The target was the transketolase N-terminal domain-containing protein from Actinomycetes.

Target sequence: MSGAPGGARLGGSLSVADLLAVLYGEVLRQPTGDGASSGDRDYLILGKGHASAALYAALAATGVIPEAEPGTYRQDGSRLAGHPLRRLPGVDFAAGGPGYGLSLGLGVALAGRRYGYDNRAFVVLGDGELQEGSTWEAAMAAAHLGADNLVAVVDRNGWQGDRRTEDRVALEPLADKWTGFGWDVLRIDGHDHGQIRRALDGPVRPGRPTVVIARTVAARGVPGLHDTRRGNSAVLDAEARRLALAALAGERP

Starting minibinder: HDLDDFKDIFEDSPGFDPRQKELLEKLFEDLKDNDDNPEDFEKFARKFYDDYKDDFDKFSMILFLALLFGFMASFGFDVEDFDDFLDDF

In silico complex, binder last:
């Protein structure tokens, strides 16, 4: 099997890279300096359980985050050889276990609404989070409370480890499930930056939270190189893939 | 254990300074040591706010409220009770 378990993990880690590149580069309003302590900003909750060296390397290579030594970034608070690791800049919560991300995002959305802010909460979810009952409890509450400043972003890559999600615990018909819970549903190509930006920074339906279901490819291999054209992408895609593989070689649990 | 998961969440958040993390740990230990009744939860959270609100800026206060709401939702508390609680802030 080409891409054995290691390849599947790499593909899963890279599927979210275009979504994060657009979030960091074009959507999130996260002021720094004098405004950094203000609550009137956008918030990012990384509910997907995979923050990996490949993801950090891909974001650094595209300029979304500053370049750093490989393996210096982790979202789960773990340590490497006794040294604390840096978190991704601009991630306000990284849920340590599945099922908490959407609840935290809802909390941010409601708190900001109480202060009268024009803030938004973005929650990145993977297939595994959608198999947790607590995610759907939060989805039901969000719709009931009219949290229209809450945006769930589903990295729909179809994999959980080395198995297809639909072969483990099927999620389809996923869009209908969100609709039935009272959410406004958008479907996009999760590797098309224009579609990502329009969905994440576009108009919302008042009184309804929004879910963006992003079709992604686990083995795509090319994280968000914004200025890459199709005619030149093979060389740049291979380079980004090599950088991501090198970063994964340094990752530790 | 769910409380340990919440401790990890705020300990890893860049939105809280060390003083705020210490205060949050005390609050969540108090919540663990008492019953899971929403009325007792509201009482502990309100007292914490009254005692320590000046230790939090607007940004960290939003993160604090998000942790409280996430905790309530994770333990099956009625989110409408928390919405009423937020009206006092």
């Amino acid at each position: 099997m080409s891409g054995a378990p290691g390849g599947a993990r790499l593909g899963g880690s890279l599927s979210v890279a275009d979504l994060l590149a657009v979030l960091y580069g074009e959507v999130l309003r996260q002021p720094t300096g004098d405004g950094a302590s203000s609550g009137d900003r956008d918030y990012l909750i990384l509910g997907k359980g995979h923050a990996s060296a490949a993801l950090y390397a891909a974001l650094a290579a595209t300029g979304v985050i500053p370049e750093a030594e490989p393996g210096t970034y982790r979202q789960d608070g773990s340590r490497l050889a006794g040294h604390p690791l840096r978190r991704l800049p601009g991630v306000d919560f990284a849920a340590g276990g599945p099922g908490y991300g959407l609840s935290l995002g809802l909390g941010v959305a409601l708190a900001g609404r109480r202060y009268g802010y024009d803030n938004r909460a973005f929650v990145v979810l993977g297939d595994g989070e959608l198999q947790e009952g607590s995610t759907w409890e939060a989805a039901m509450a969000a719709a009931h409370l009219g949290a229209d400043n809450l945006v769930a972003v589903v990295d729909r890559n179809g994999w959980q480890g080395d198995r297809r999600t639909e072969d483990r615990v099927a999620l389809e018909p996923l869009a209908d499930k969100w609709t039935g819970f009272g959410w406004d549903v958008l479907r996009i190509d999760g590797h098309d930056h224009g579609q990502i930006r329009r969905a994440l920074d576009g108009p919302v339906r008042p009184g309804r939270p929004t879910v963006v279901i992003a079709r992604t490819v686990a083995a795509r291999g090319v994280p968000g190189l914004h200025d890459t054209r199709r005619g030149n992408s093979a060389v740049l895609d291979a380079e980004a893939r090599r950088l991501a593989l090198a970063a994964l070689a340094g990752e530790r649990p | 254990h769910d409380l340990d998961d919440f401790k990890d969440i705020f300990e890893d958040s860049p939105g809280f300074d060390p003083r705020q993390k210490e205060l949050l740990e005390k609050l969540f230990e108090d919540l663990k040591d008492n019953d899971d009744n929403p009325e007792d939860f509201e009482k502990f959270a309100r007292k914490f706010y009254d005692d320590y609100k000046d230790d939090f800026d607007k940004f960290s206060m939003i993160l604090f409220l998000a942790l409280l709401f996430g905790f309530m939702a994770s333990f099956g508390f009625d989110v409408e009770d928390f919405d009423d609680f937020l009206d006092d802030f």

All structures and binding effects described here were predicted by computation, and none was measured.

The first variant changed the binder's His1 to Pro and Ala73 to Met, and the modelled interface improved greatly. Ala73, on the binder's fourth helix, had only grazed the target's Ser103 and Glu137, whereas methionine lay against both and reached Ala138. Its long, uncharged side chain probably filled space that alanine left empty. Pro1 merely brushed the target's Tyr100, although the mutations were not tested separately. Both were carried forward.

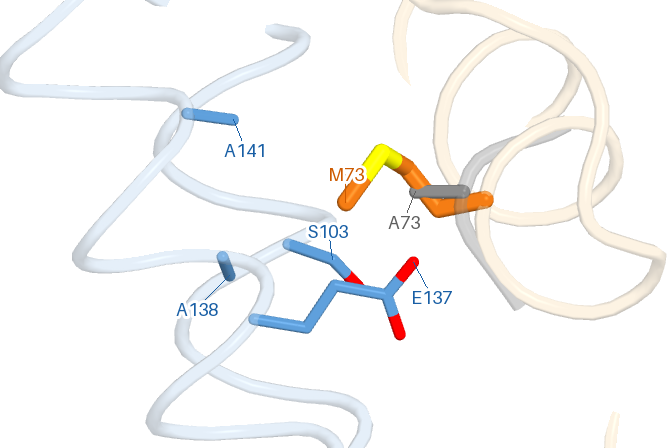
Binder Ala73 to Met beside the target's Ser103, Glu137, Ala138 and Ala141, with the old side chain gray, the new one orange and target residues blue. In every panel, a dashed line is a polar contact in that particular model; some don't hold up in repeat predictions, and the text doesn't count them.

Changing Asp8 to Gln together with Leu67 to Phe reduced predicted binding relative to the best design so far. Position 8 had no lasting target contact in either form. Leu67 had rested on the target's Phe93, but phenylalanine only skimmed Phe93 and Leu104, suggesting that a rigid ring fitted less well than leucine. Both mutations were dropped.

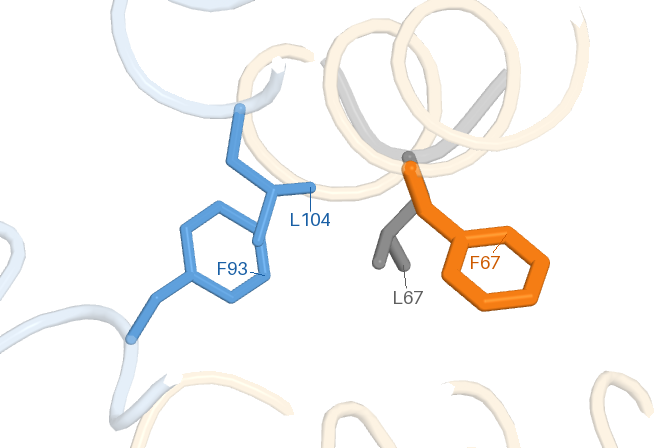
Binder Leu67 to Phe near the target's Phe93 and Leu104.

Met73 to Arg, made alone, was predicted to be very harmful. Methionine's packing against the target's Ser103, Glu137 and Ala138 gave way to a glancing contact with Glu137. Despite the opposite charges, no salt bridge appeared, so the site seemed to reward nonpolar packing over charge pairing. Methionine stayed.

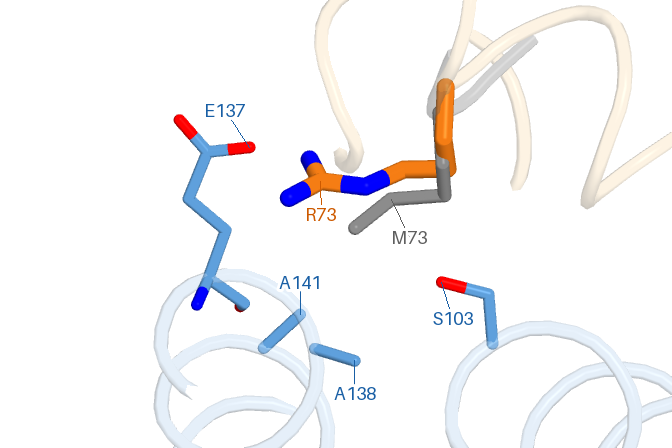
Binder Met73 to Arg among the target's Ser103, Glu137, Ala138 and Ala141.

With Asp12 to Gln, in the first helix, predicted binding was essentially unchanged. Aspartate had formed a salt bridge with the target's Arg86, which neutral glutamine hardly reached. The bridge apparently contributed little, as is common where water competes for charged groups. Asp12 was retained.

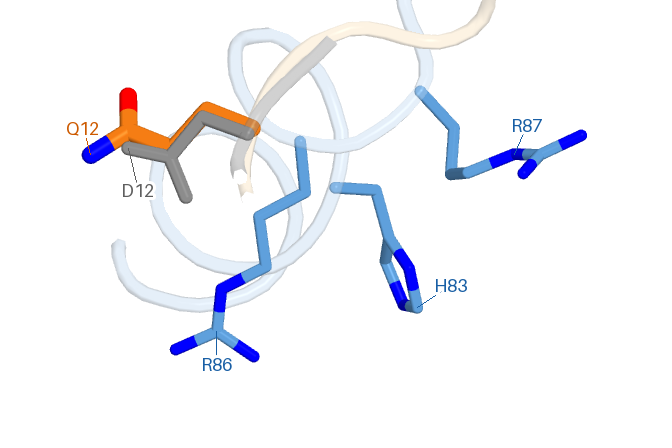
Binder Asp12 to Gln near the target's His83, Arg86 and Arg87.

The next variant paired Ser13 to Ala with Phe69 to Asp. The modelled interface deteriorated sharply, and the binder could no longer be placed reliably. Ser13, in the loop after the first helix, had hydrogen-bonded to the backbone of the target's Asp92 and touched Phe93. Phe69 had covered the target's Ser103, Leu106, Gly107 and Leu110. Losing a hydroxyl and putting a charge against a largely nonpolar helix face were both plausible causes, and neither mutation was kept.

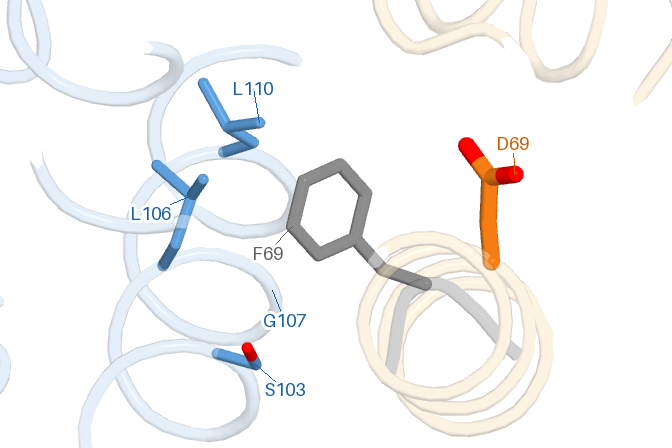
Binder Phe69 to Asp at the target's Ser103, Leu106, Gly107 and Leu110.

Ile9 to Trp, Asp12 to Glu, Ile62 to Asn and Phe82 to Val together reduced predicted binding severely, leaving no trustworthy model of the complex. Ile9 had nestled among the target's Phe93, Ala95, Tyr100 and Leu104, where tryptophan may have been too bulky. Ile62 had sat among Tyr43, Val108, Ala111, Tyr115 and Tyr117, a hydrophobic setting that asparagine would probably suit poorly. Valine might also have fallen short of the target's Leu110, which Phe82 had reached, while Glu12 preserved the charge. The set was discarded without any one cause being isolated.

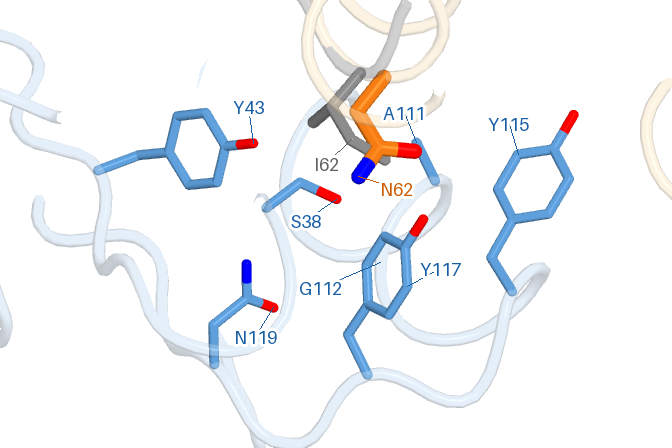
Binder Ile62 to Asn with surrounding target residues, including Tyr43, Ala111, Tyr115 and Tyr117.

When Phe59, early in the fourth helix, was changed to Thr, the modelled interface improved. The ring had leaned on Ala36, Ser38 and Arg41 in a target loop. Threonine instead hydrogen-bonded to the backbone of Ala36 and Gly39, so a small polar side chain seemed a better match for this loop's available backbone groups. This variant became the best design so far.

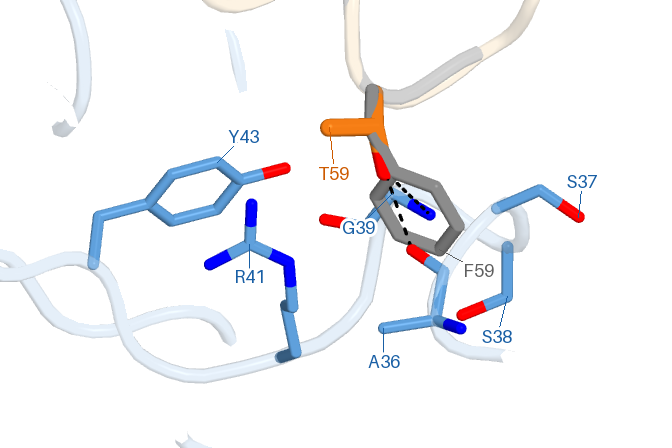
Binder Phe59 to Thr beside the target's Ala36, Ser37, Ser38, Gly39, Arg41 and Tyr43.

Combining Lys58 to Thr, Met61 to Val, Ala66 to Tyr and Leu86 to Gly was predicted to be highly harmful, and the binder's position became uncertain. Ala66 had fitted against the target's Gly107 and Val108, where the helices probably came too close to admit tyrosine. The other mutations shortened side chains that had touched the target: Lys58 at Ser38, Met61 at Tyr115 and Leu86 at Leu110. Glycine could also have loosened the fifth helix. The effects could not be separated, and none of the mutations was adopted.

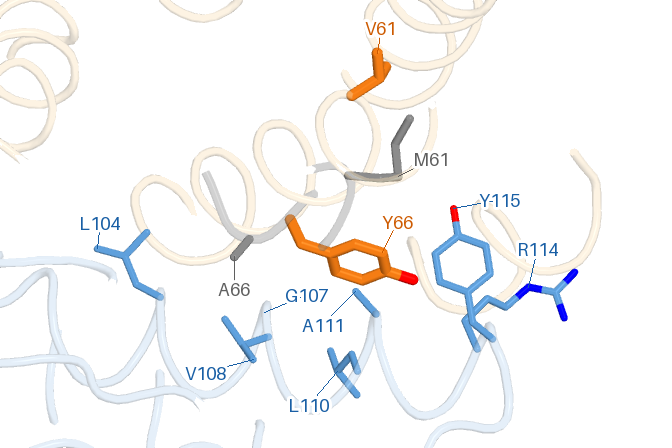
Binder Ala66 to Tyr and Met61 to Val, laid onto the earlier design's pose, near the target's Gly107, Val108, Ala111 and Tyr115.

Gly15 to Asn with Asp83 to Lys left predicted binding about the same. Neither original residue had engaged the target steadily. Asn15 gained a hydrogen bond to the target's Asp92, and Lys83 met Leu145. Elsewhere, the binder's Phe89 gained a backbone hydrogen bond to Arg114, while Asp2 lost one to Tyr100 and Ser13 lost its packing with Phe93. Gains and losses may have cancelled, and the pair was set aside.

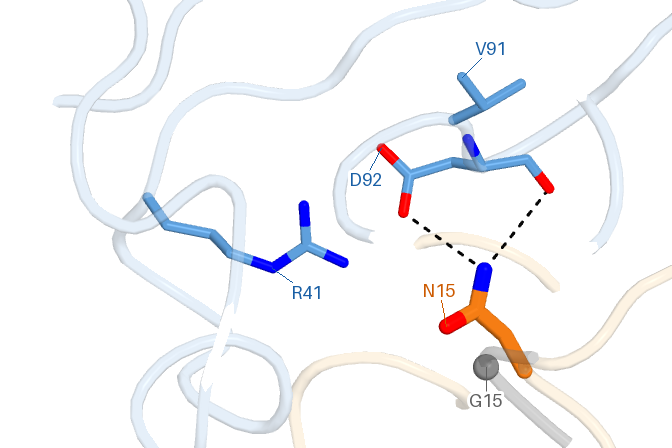
Binder Gly15 to Asn near the target's Arg41, Val91 and Asp92.

Phe69 to Leu and Phe89 to Trp were predicted to be harmless, though they brought no gain. Leucine held the target's Leu106 and Gly107 while giving up Ser103 and Leu110, which suggested that position 69 did not need an aromatic ring. At the binder's C-terminus, tryptophan lost what had been only a faint contact with the target's Tyr115. Both phenylalanines remained.

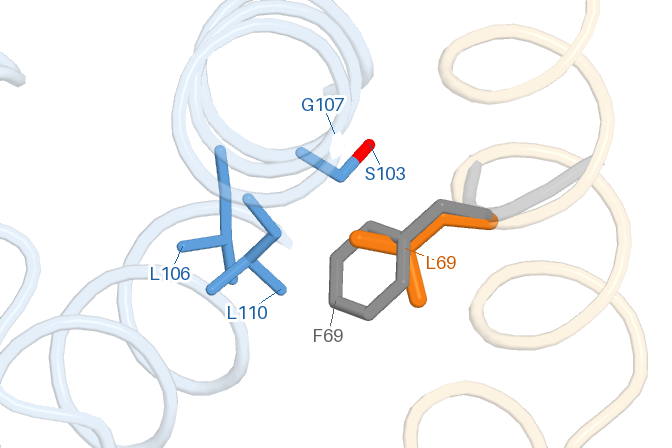
Binder Phe69 to Leu against the target's Ser103, Leu106, Gly107 and Leu110.

The single mutation Ser13 to Asp made the modelled interface deteriorate. Aspartate formed a salt bridge with the target's Arg87 but gave up serine's hydrogen bond to the Asp92 backbone and its contact with Phe93. The binder's Asp2 and Ile9 also lost contacts with Tyr100 and Ala95, respectively. The new charge pair apparently did not repay serine's close fit, so Ser13 stayed.

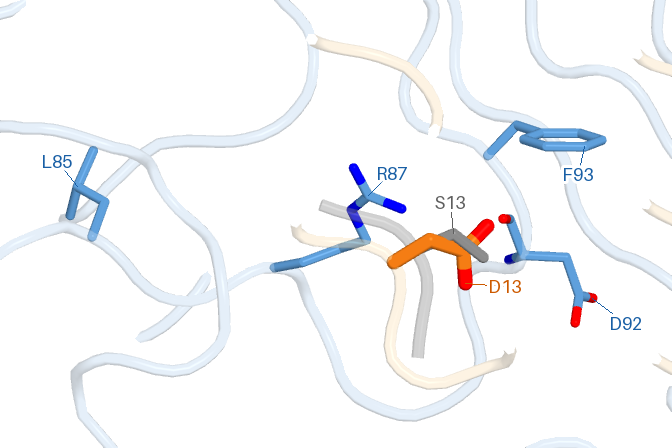
Binder Ser13 to Asp near the target's Leu85, Arg87, Asp92 and Phe93.

Predicted binding was greatly reduced by Ser13 to Gln, Lys58 to Leu, Leu63 to Asp and Leu86 to Ile. Gln13 preserved serine's contacts, and Leu58 moved from the target's Ser38 to Tyr115 and Tyr117. Leu63 had lain against the target's Tyr43, Asp92 and Phe93, but aspartate kept only Phe93. Placing a negative charge near Asp92 and those rings was a likely cost, though not an isolated one. Ile86 also lost the target's Leu110 and the backbone hydrogen bond to Arg114, and the binder's Thr59 lost its bond to Ala36. The variant was not pursued.

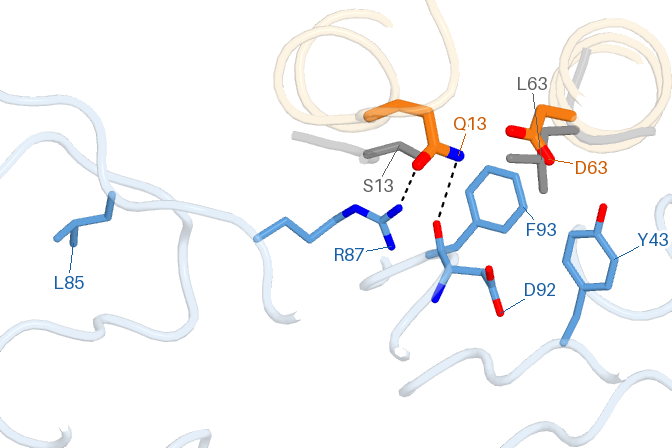
Binder Ser13 to Gln and Leu63 to Asp near the target's Tyr43, Arg87, Asp92 and Phe93.

A variant carrying Pro1 to Trp, Ser13 to Tyr, Lys58 to Met and Phe69 to Ile was predicted to be strongly harmful and yielded no dependable binding arrangement. Tyrosine may have overcrowded serine's site by the target's Asp92 and Phe93. Isoleucine, branched next to the backbone, may have fitted the target's Gly107 less well than leucine or phenylalanine. Pro1 and Lys58 had touched the target's Tyr100 and Ser38, but the effects of replacing them were unclear. Nothing was carried forward.

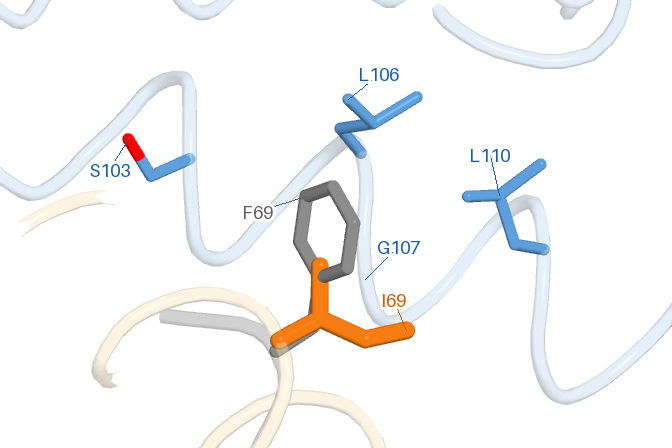
Binder Phe69 to Ile beside the target's Ser103, Leu106, Gly107 and Leu110.

After Pro1 to Gly and Asp5 to Gly, predicted binding was practically unchanged. Both original residues had rested against the target's Tyr100, and neither glycine did, so those contacts appeared dispensable. This also pointed toward Met73 as the main source of the first variant's gain. The best design so far stood.

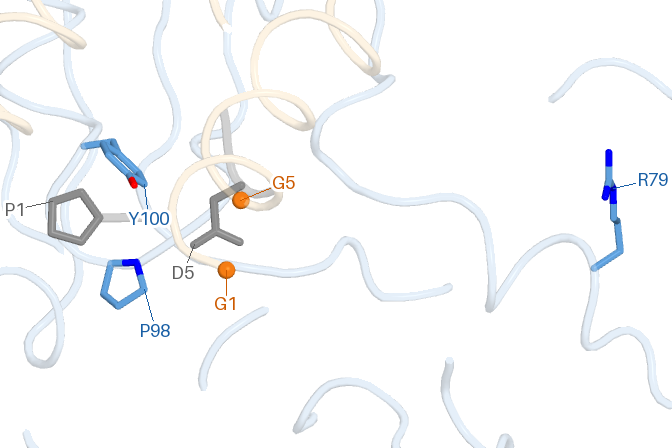
Binder Pro1 to Gly and Asp5 to Gly near the target's Arg79, Pro98 and Tyr100.

Shortening Glu80 to Asp, in the fifth helix, was predicted to be harmless. Glutamate had hydrogen-bonded to the target's His144, whereas aspartate made only marginal contact, implying that the bond mattered little. Glu80 was left in place.

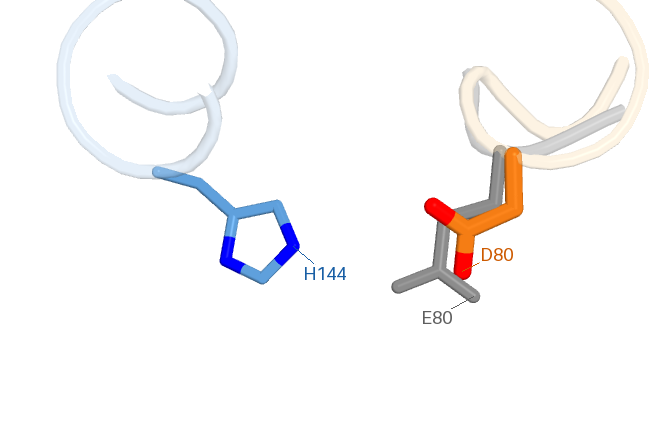
Binder Glu80 to Asp next to the target's His144.

With Pro14 to Asp, Val79 to Pro, Asp87 to Lys and Phe89 to Leu, the modelled interface improved. Pro14 had only brushed the target's Val91 and Asp92, while Asp14 formed a salt bridge with Arg87. Unlike Asp13 earlier, it did so with Ser13's contacts intact. Pro79 settled against the target's Ala141, which valine had just grazed. Lys87 made no steady contact, but Leu89 took over the backbone hydrogen bond to the target's Arg114. The binder's Thr59 also gained a backbone-to-backbone bond with Ser37, and Glu80 lay closer against His144. The credit could not be divided, and all these mutations were kept.

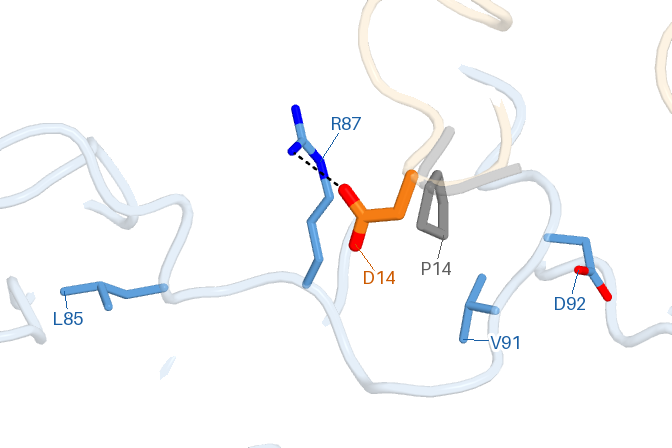
Binder Pro14 to Asp near the target's Leu85, Arg87, Val91 and Asp92.

That variant was the best design overall, with a confidently modelled interface and predicted binding greatly improved over the start.

Final minibinder: PDLDDFKDIFEDSDGFDPRQKELLEKLFEDLKDNDDNPEDFEKFARKFYDDYKDDFDKTSMILFLALLFGFMMSFGFDPEDFDDFLKDL

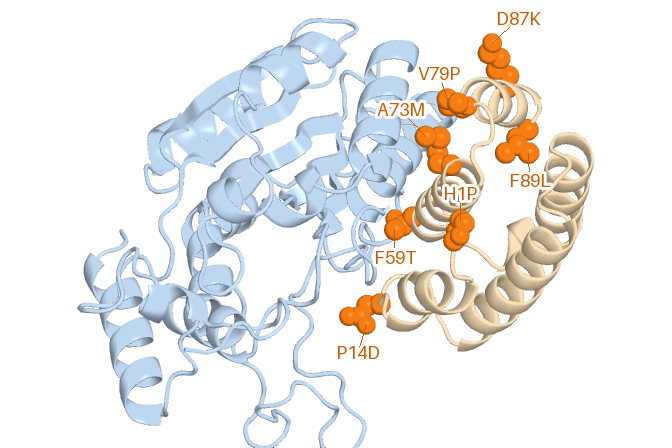
The final complex, with the target pale blue, the binder pale orange and side chains differing from the start shown as orange spheres.

Against this target, the predictions favored a hydrophobic core centered on the binder's fourth helix. Ile62 and Leu65 met the target's surface around Ala111 and Tyr115, and Ile9, Leu63 and Leu67 gathered around Phe93. Position 66 appeared to need a small residue opposite the target's Gly107, position 69 accepted phenylalanine or leucine, and position 73 favored methionine near Ser103. Leu86 extended the core to the target's Leu110 and Arg114. Much of this rested on contacts and combined mutations, so individual requirements remained inferences.

At the edges, the predictions favored small polar residues bonding to the target's backbone: Thr59 at Ala36 and Gly39, and Ser13 at Asp92. An acid facing the target's Arg87 was better placed at binder position 14 than at 13, while the side-chain contacts of Pro1, Asp5, Asp12 and Glu80 seemed expendable. The predictions argued against arginine at 73 and aspartate at 13 and, less directly, against other replacements for Ser13, polar or charged residues at 62, 63 and 69, and large rings at 9, 66 and 67.